Side-chain preferences of a minibinder against a Streptomyces helicase-associated domain-containing protein

Target sequence: MAWHGRGALATARQFHSREGHLRPPRKHIEVVDGEEIKLGAFLDSSRRRAAKLSPERRAVLDELGIRW

Starting binder sequence: SRRRRRIRRLYREAVREFRIAERVLEEIKRERDAERADELRREAGRRLARAFDLISEMVELDPRLRPYEDEVLDRYEEVYEESYEAVARIRARQ

Folding the sequences together gives this model.
């Protein structure tokens, strides 16, 4: 189970819904249900390692409208 | 070449989006209503994201431009952080 991955993806969904994009600053921290998530670092890492992402995680980010 | 012309077009478009974001940032500073200021902050953010997407496409066409992408990200983050600070100042006055 990708417990940490699920939290980061849910947080990305919240950010996108509010901001209309998925390019937060690299140091951006997003709070979901009282939990601080380093969303900027997560997305920066995901883009830099796009070829290594699981198909499931890649598909979720694609659904969210990420521009790689 | 066609590739160089495309890179130049992407660059000009990215600069245009970035300049719009900078003007929106100045509009935030003149706002008095925090919710309207936050709407402008979100617009600036969308402009900056578009600018970065265009720069990212340039790097795909010519990977030697990657150091430039890092520099643009630094500038994007500065304007983005300043836009949040501007809204925070308006909220503090209310």
């Amino acid at each position: 189970m990708a417990w940490h991955g699920r939290g980061a993806l849910a947080t990305a969904r919240q950010f996108h819904s509010r901001e209309g994009h998925l390019r937060p600053p690299r140091k951006h921290i997003e709070v979901v249900d009282g939990e601080e998530i380093k969303l900027g670092a997560f997305l920066d890492s995901s883009r830099r390692r796009a070829a290594k992402l699981s198909p499931e995680r890649r598909a979720v980010l694609d659904e969210l409208g990420i521009r790689w | 070449s066609r590739r160089r012309r495309r890179i130049r077009r992407l660059y000009r478009e990215a600069v245009r989006e970035f300049r719009i974001a900078e003007r929106v940032l100045e509009e935030i500073k003149r706002e008095r209503d925090a919710e309207r200021a936050d709407e402008l902050r979100r617009e600036a953010g969308r402009r900056l994201a578009r600018a970065f997407d265009l720069i990212s496409e340039m790097v795909e066409l010519d990977p030697r431009l990657r150091p430039y992408e890092d520099e643009v990200l630094d500038r994007y983050e500065e304007v983005y952080e300043e836009s949040y600070e501007a809204v925070a100042r308006i909220r503090a006055r209310q």

The target was a helicase-associated domain-containing protein from Streptomyces, or possibly one domain of it. Its site comprised the helical residues F15, R18 and E19, the loop residues G20, H21 and R23 to H28, and R67 from another loop. The 94-residue minibinder faced this largely basic surface with its second and third helices. Every structure and binding effect described here was predicted by computation, not measured. Each mutant was made from, and compared with, the best design so far, called the template.

Computed binding went up with R46L/F52H/D70E. On helix 2, R46 had only grazed target E19, G20 and H21, whereas leucine packed against G20 and H21. H52 kept the phenylalanine's packing with target R23 and added a hydrogen bond, and binder S56 also bonded to that arginine. On helix 3, E70 gave up the aspartate's salt bridge to target R48 and merely brushed R26. Closer packing and new hydrogen bonds plausibly outweighed that loss, although no edit could be credited alone. This mutant became the template.

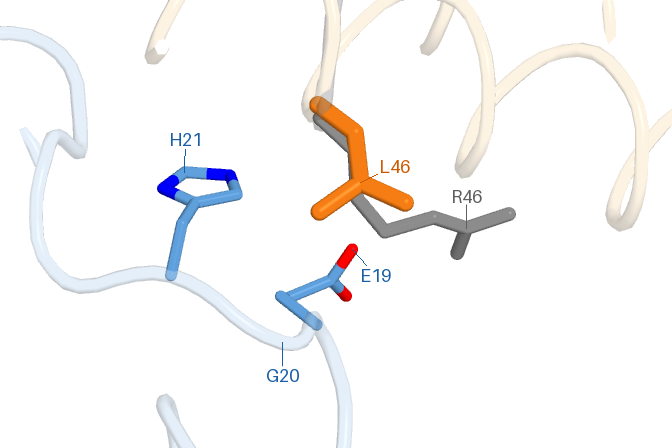
R46L beside target E19, G20 and H21, with the old side chain in gray, the new one in orange and target residues in blue. Dashes in these pictures mark polar contacts in a single prediction; the discussion ignores those that don't recur across predictions.

G45L/L46R/R75K had a far lower predicted affinity. The binder adopted a different pose, in which L45 lay against target E35, whereas the glycine had been near H21. Position 46 lost its hold on target G20 and H21, and position 75 made no lasting contact before or after. Added bulk at 45, loss of the leucine at 46, or both may have displaced helix 2.

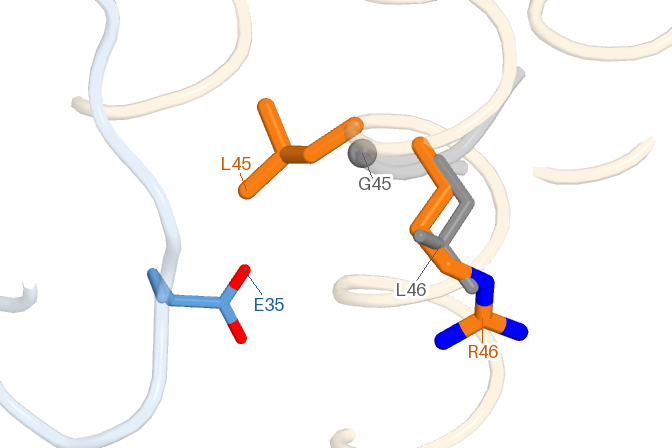
L46R and G45L with target E35, the old binder laid onto the new pose.

With D53E, computed binding went down. The aspartate on helix 2 had formed a salt bridge with target R23 while resting against R67. Glutamate touched both arginines but moved its salt bridge to R67, and binder S56 lost its hydrogen bond to R23. Since the charge was unchanged, the shorter side chain seemed better placed to pair with R23.

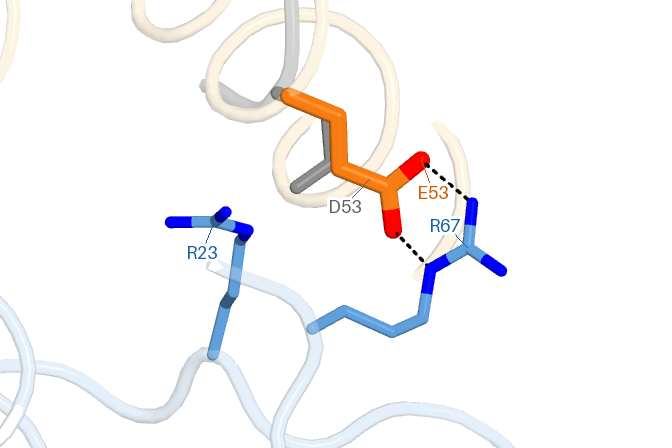
D53E with target R23 and R67.

Y80F left the predicted affinity about the same, and the template was retained. The tyrosine on helix 3 had contacted target H21 and P25, while phenylalanine contacted only P25. Neither the hydroxyl nor the contact with H21 appeared to contribute much.

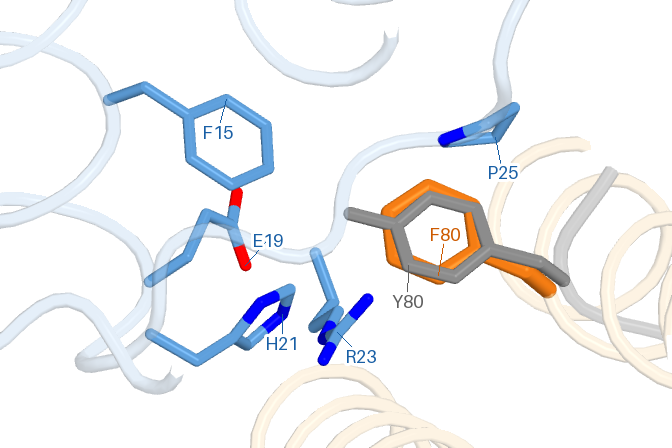
Y80F among target F15, E19, H21, R23 and P25.

H52E sent computed binding sharply down. The histidine had both packed against and hydrogen-bonded to target R23, but the glutamate mutant could not be placed reliably on the target. An acid might have been expected to suit an arginine. Loss of the ring, or repulsion from the binder's adjacent D53, may have counted for more.

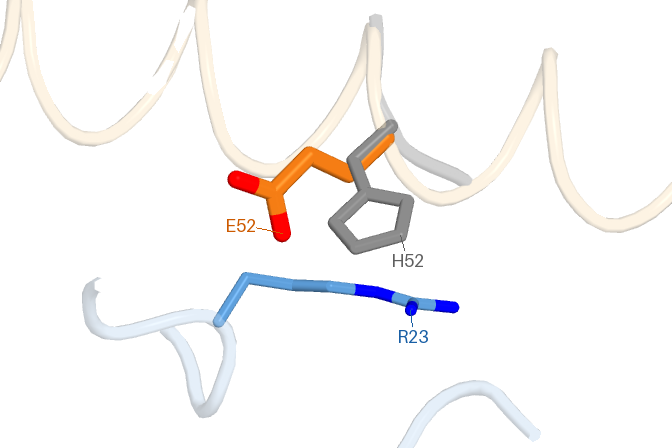
H52E near target R23, the mutant laid onto the template's pose.

Predicted affinity was also far lower for H52K. Lysine still lay along target R23, but its hydrogen bond went to the backbone, and it brought a positive charge close to the arginine. With both charges disfavored, position 52 appeared to prefer a polar, largely neutral ring.

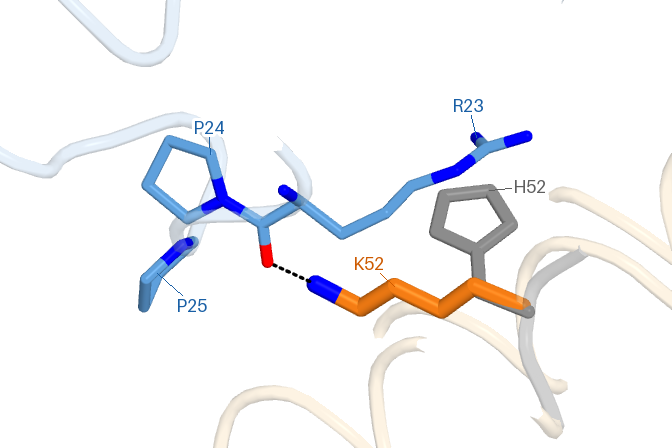
H52K with target R23, P24 and P25.

Y80L gave a higher predicted affinity. Leucine kept the tyrosine's contact with target P25 but not that with H21. Binder Y84 now also packed against P25, while binder S56 lost its hydrogen bond to target R23. Because phenylalanine had made no difference, the gain plausibly came from a smaller, branched side chain that let helix 3 settle around the proline. The edit was carried forward, making R46L/F52H/D70E/Y80L the template.

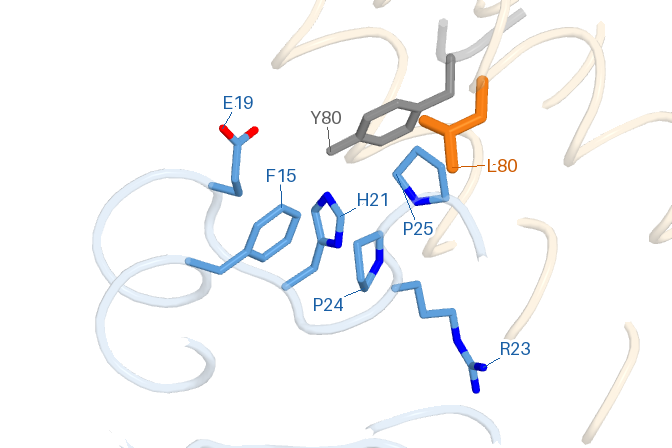
Y80L among target F15, E19, H21, R23, P24 and P25.

For R41I/E77D/Y84H, computed binding went far down, and no dependable pose emerged. In the template, R41 formed a salt bridge with target E19, and Y84 lay against target P25. Binder E77 packed along target P25 and R26 and hydrogen-bonded to the R26 backbone. Isoleucine cannot form a salt bridge and aspartate may have been too short to reach that backbone, but the effects could not be separated.

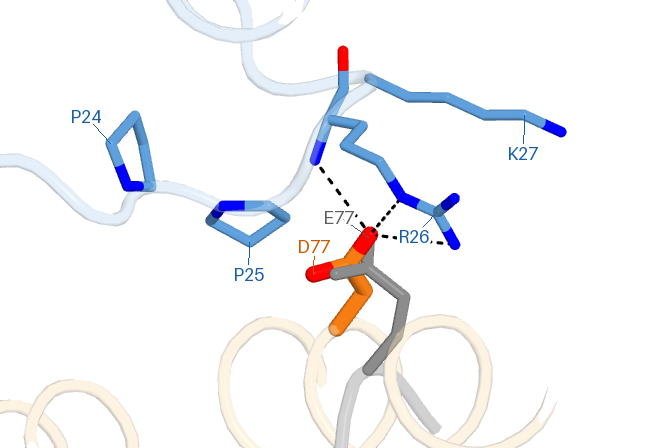
E77D with target P24, P25, R26 and K27.

The I20K/H52K/Y84E mutant had a much lower predicted affinity. K52 again bonded to the backbone of target R23, and E84 lost the tyrosine's contact with target P25. Position 20, on helix 1, had no stable contact with the target in either form. Binder S56 regained its bond to R23, and binder R41 moved away from target R18, without rescuing the mutant. H52K had been very costly alone and might have sufficed here.

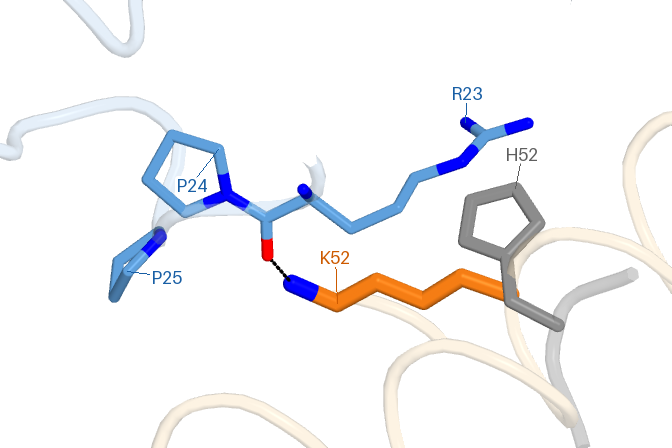
H52K in the triple mutant, beside target R23, P24 and P25.

D53Y drove computed binding steeply down and left the binder's placement uncertain. Tyrosine removed the charge that had paired with target R23 and introduced a large ring where aspartate had fitted against R67. Together with D53E, this suggested that position 53 needed a side chain both acidic and short.

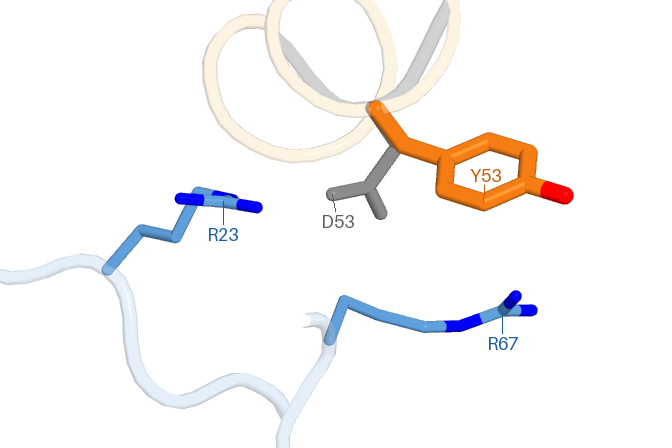
D53Y with target R23 and R67, the mutant laid onto the template's pose.

Predicted affinity was far lower with R41W/R42K/E77G, which yielded no trustworthy complex. The edits replaced the binder arginines that had contacted target E19 and removed the side chain that had held target P25 and R26. Glycine also tends to destabilize helices, so damage to either face of the interface was plausible.

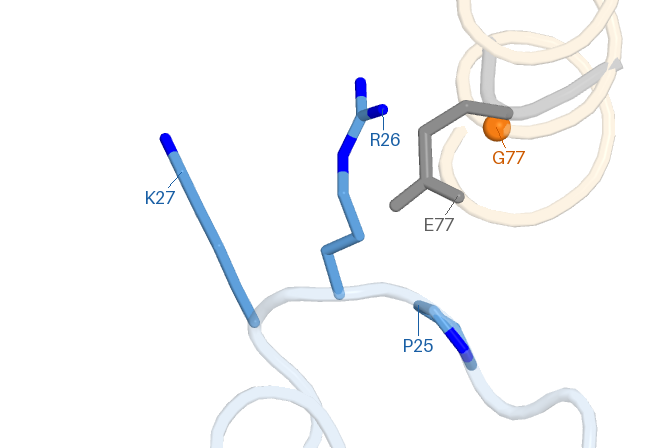
E77G with target P25, R26 and K27, the mutant laid onto the template's pose.

S56Q left computed binding essentially unchanged and was not kept. The serine on helix 2 had scarcely reached target R23, whereas the longer glutamine formed a hydrogen bond with it. That bond may have added little because binder H52 and D53 already engaged the arginine, or because ordering a flexible side chain offset the gain.

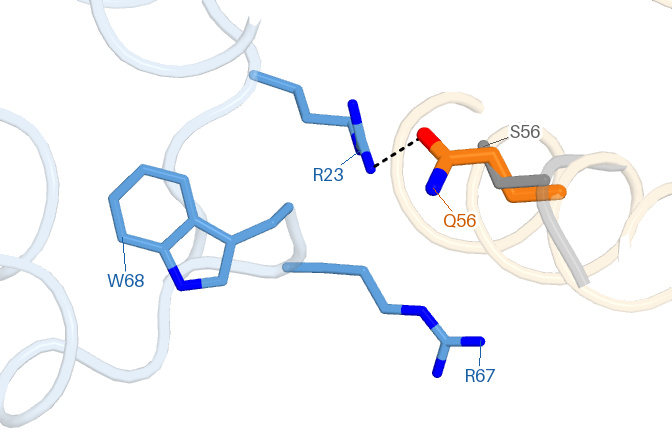
S56Q with target R23, R67 and W68.

A49P/Y84E/A92R lowered the predicted affinity greatly, and the pose could not be established. Binder A49 had sat against target H21 and R23, and Y84 against P25, while A92 had made no steady contact. Proline probably distorted helix 2 in the middle of the interface, although replacing the aromatic ring at 84 could also have contributed.

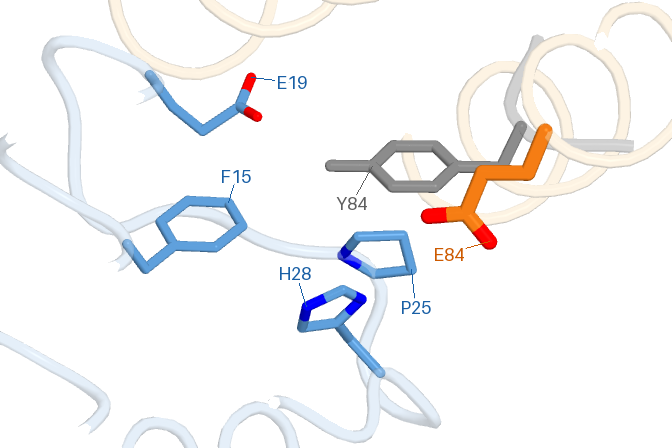
Y84E with target F15, E19, P25 and H28, the mutant laid onto the template's pose.

Computed binding went a long way down with L46M/A49S/E81Y. Methionine preserved the leucine's packing against target G20 and H21, and S49 stayed against H21 while hydrogen-bonding to R23, where alanine had simply packed. Y81 lost the glutamate's marginal contact with target P25 and K27. Binder D53 gained a salt bridge to target R67, and binder Y84 reached target H28. These contacts did not explain so large a decline.

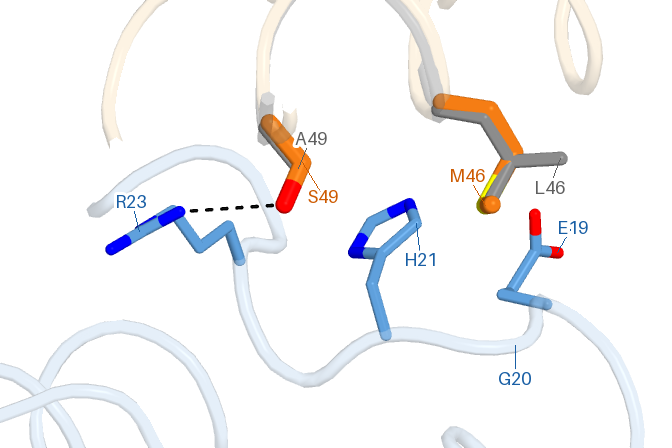
L46M and A49S with target E19, G20, H21 and R23.

R41N/L80R/E81Q had a far lower predicted affinity, with no reliable arrangement of the two chains. Asparagine removed the charge that had paired with target E19, and arginine put a positive charge where leucine had met target P25, within a basic loop. Either seemed a likelier cause than the edit at the binder's peripheral E81, though none was isolated.

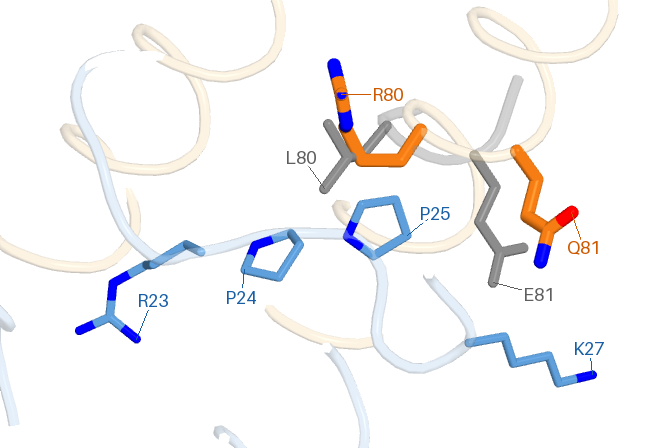
L80R and E81Q with target R23, P24, P25 and K27, the mutant laid onto the template's pose.

With H52A/L61K/V79I, computed binding went down heavily. Alanine still touched target R23 but lacked the histidine's hydrogen bond, and positions 61 and 79 remained without stable target contacts. New interactions from binder R42, S56 and E70, to the target's R18 backbone, R23 and R48 respectively, did not compensate. The result agreed with the other replacements of H52, although the accompanying edits might have affected the binder's fold.

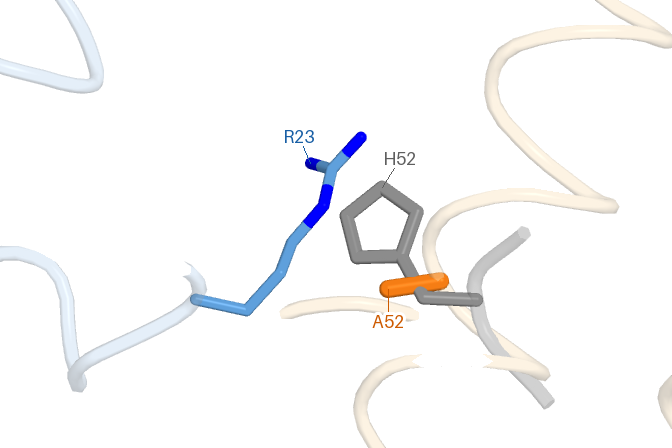
H52A beside target R23.

E77K made the predicted affinity much lower. Lysine lost the glutamate's packing against target P25 and R26 and its hydrogen bond to the R26 backbone. Binder D74 also lost its salt bridge to R26, while binder D53 gained one to target R67. This single edit showed the importance of position 77, where a positive charge was probably repelled by target R26 and K27.

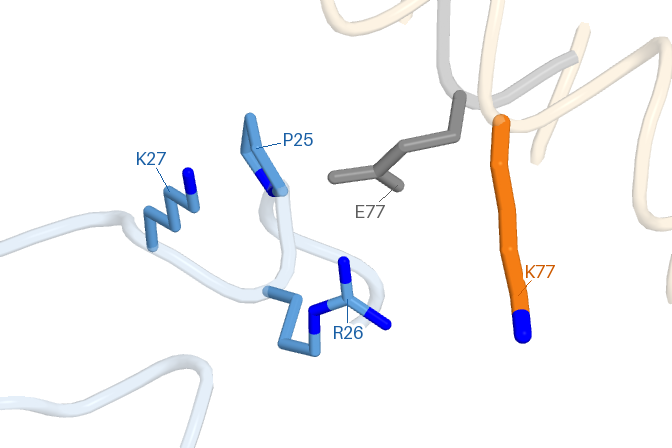
E77K with target P25, R26 and K27.

L46R/E77P/A92R took computed binding far down, and the pose shifted. R46 only skimmed target E19 and H21 in place of the leucine's packing, P77 kept none of the glutamate's contacts, and position 92 stayed out of the interface. Binder D53 no longer rested against target R67, and binder D74 lost its salt bridge to target R26. Both helices thus seemed to loosen their hold, with proline perhaps also bending helix 3.

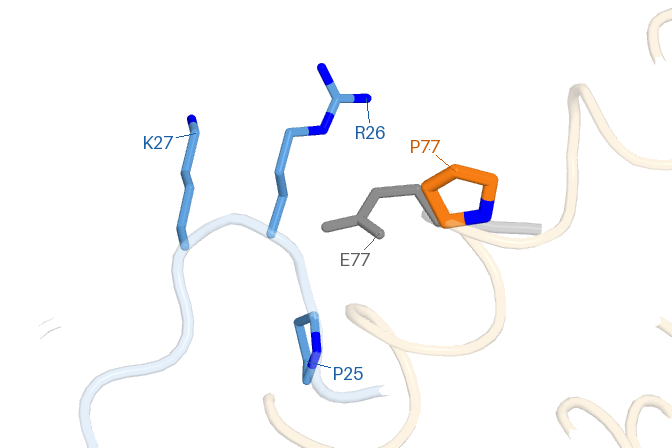
E77P with target P25, R26 and K27.

Predicted affinity was lower for E81L. Leucine packed against target P25, where glutamate had only brushed P25 and K27, and binder L73 gained contact with target R26. On helix 2, R42 exchanged its packing against target E19 for a hydrogen bond to the R18 backbone, and R41 moved away from R18. Losing a negative charge near the basic loop may have outweighed the added packing, but the contacts gave no clear answer.

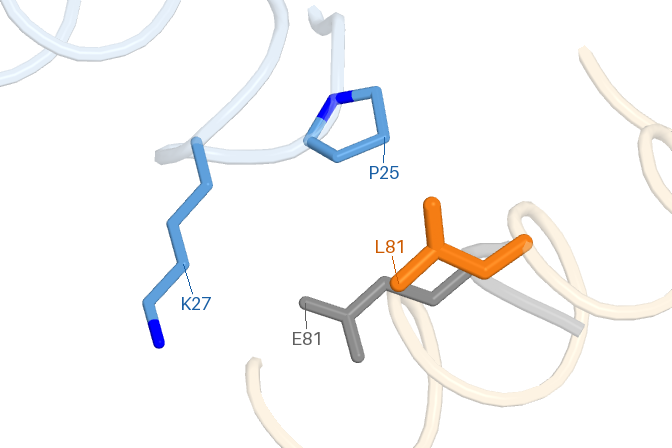
E81L with target P25 and K27.

The best design overall was R46L/F52H/D70E/Y80L, which had a far higher predicted affinity than the starting binder and a confidently modelled interface.

Final binder sequence: SRRRRRIRRLYREAVREFRIAERVLEEIKRERDAERADELRREAGLRLARAHDLISEMVELDPRLRPYEEEVLDRYEEVLEESYEAVARIRARQ

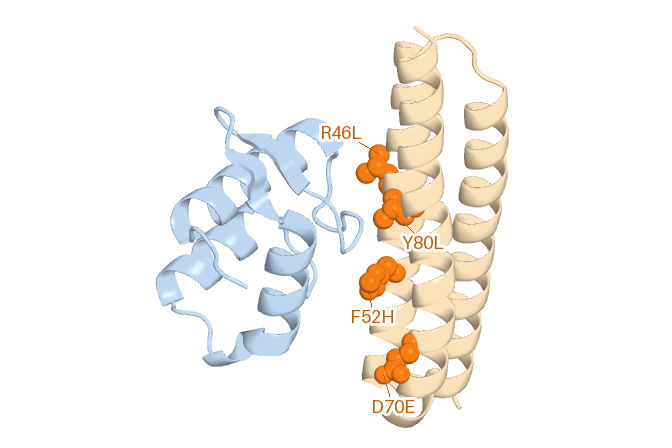
The final complex, with the target in pale blue, the binder in pale orange and the side chains changed by R46L/F52H/D70E/Y80L as orange spheres.

Taken together, the predictions favored a binder that held the target loop from G20 to R26 with two helices. On helix 2, target R23 was best served by histidine at 52, offering a ring and a hydrogen bond, and by a short acid, aspartate, at 53. On helix 3, target P25 and R26 were best served by glutamate at 77 and a compact hydrophobic residue, leucine, at 80. Single edits supported each of these preferences. The case for leucine at 46, alanine at 49, tyrosine at 84 and arginines at 41 and 42 beside target E19 rested on combined edits, and that for aspartate at 74 on its modelled salt bridge to target R26.

The predictions disfavored either charge at binder position 52, longer or bulkier side chains at 53, a positive charge at 77 and leucine in place of the acid at 81. Less directly, they argued against bulk at 45, arginine at 46 or 80, and new prolines or glycines in the contacting helices. They rewarded close packing and well-placed polar groups around the basic loop, but an additional contact did not by itself raise computed binding.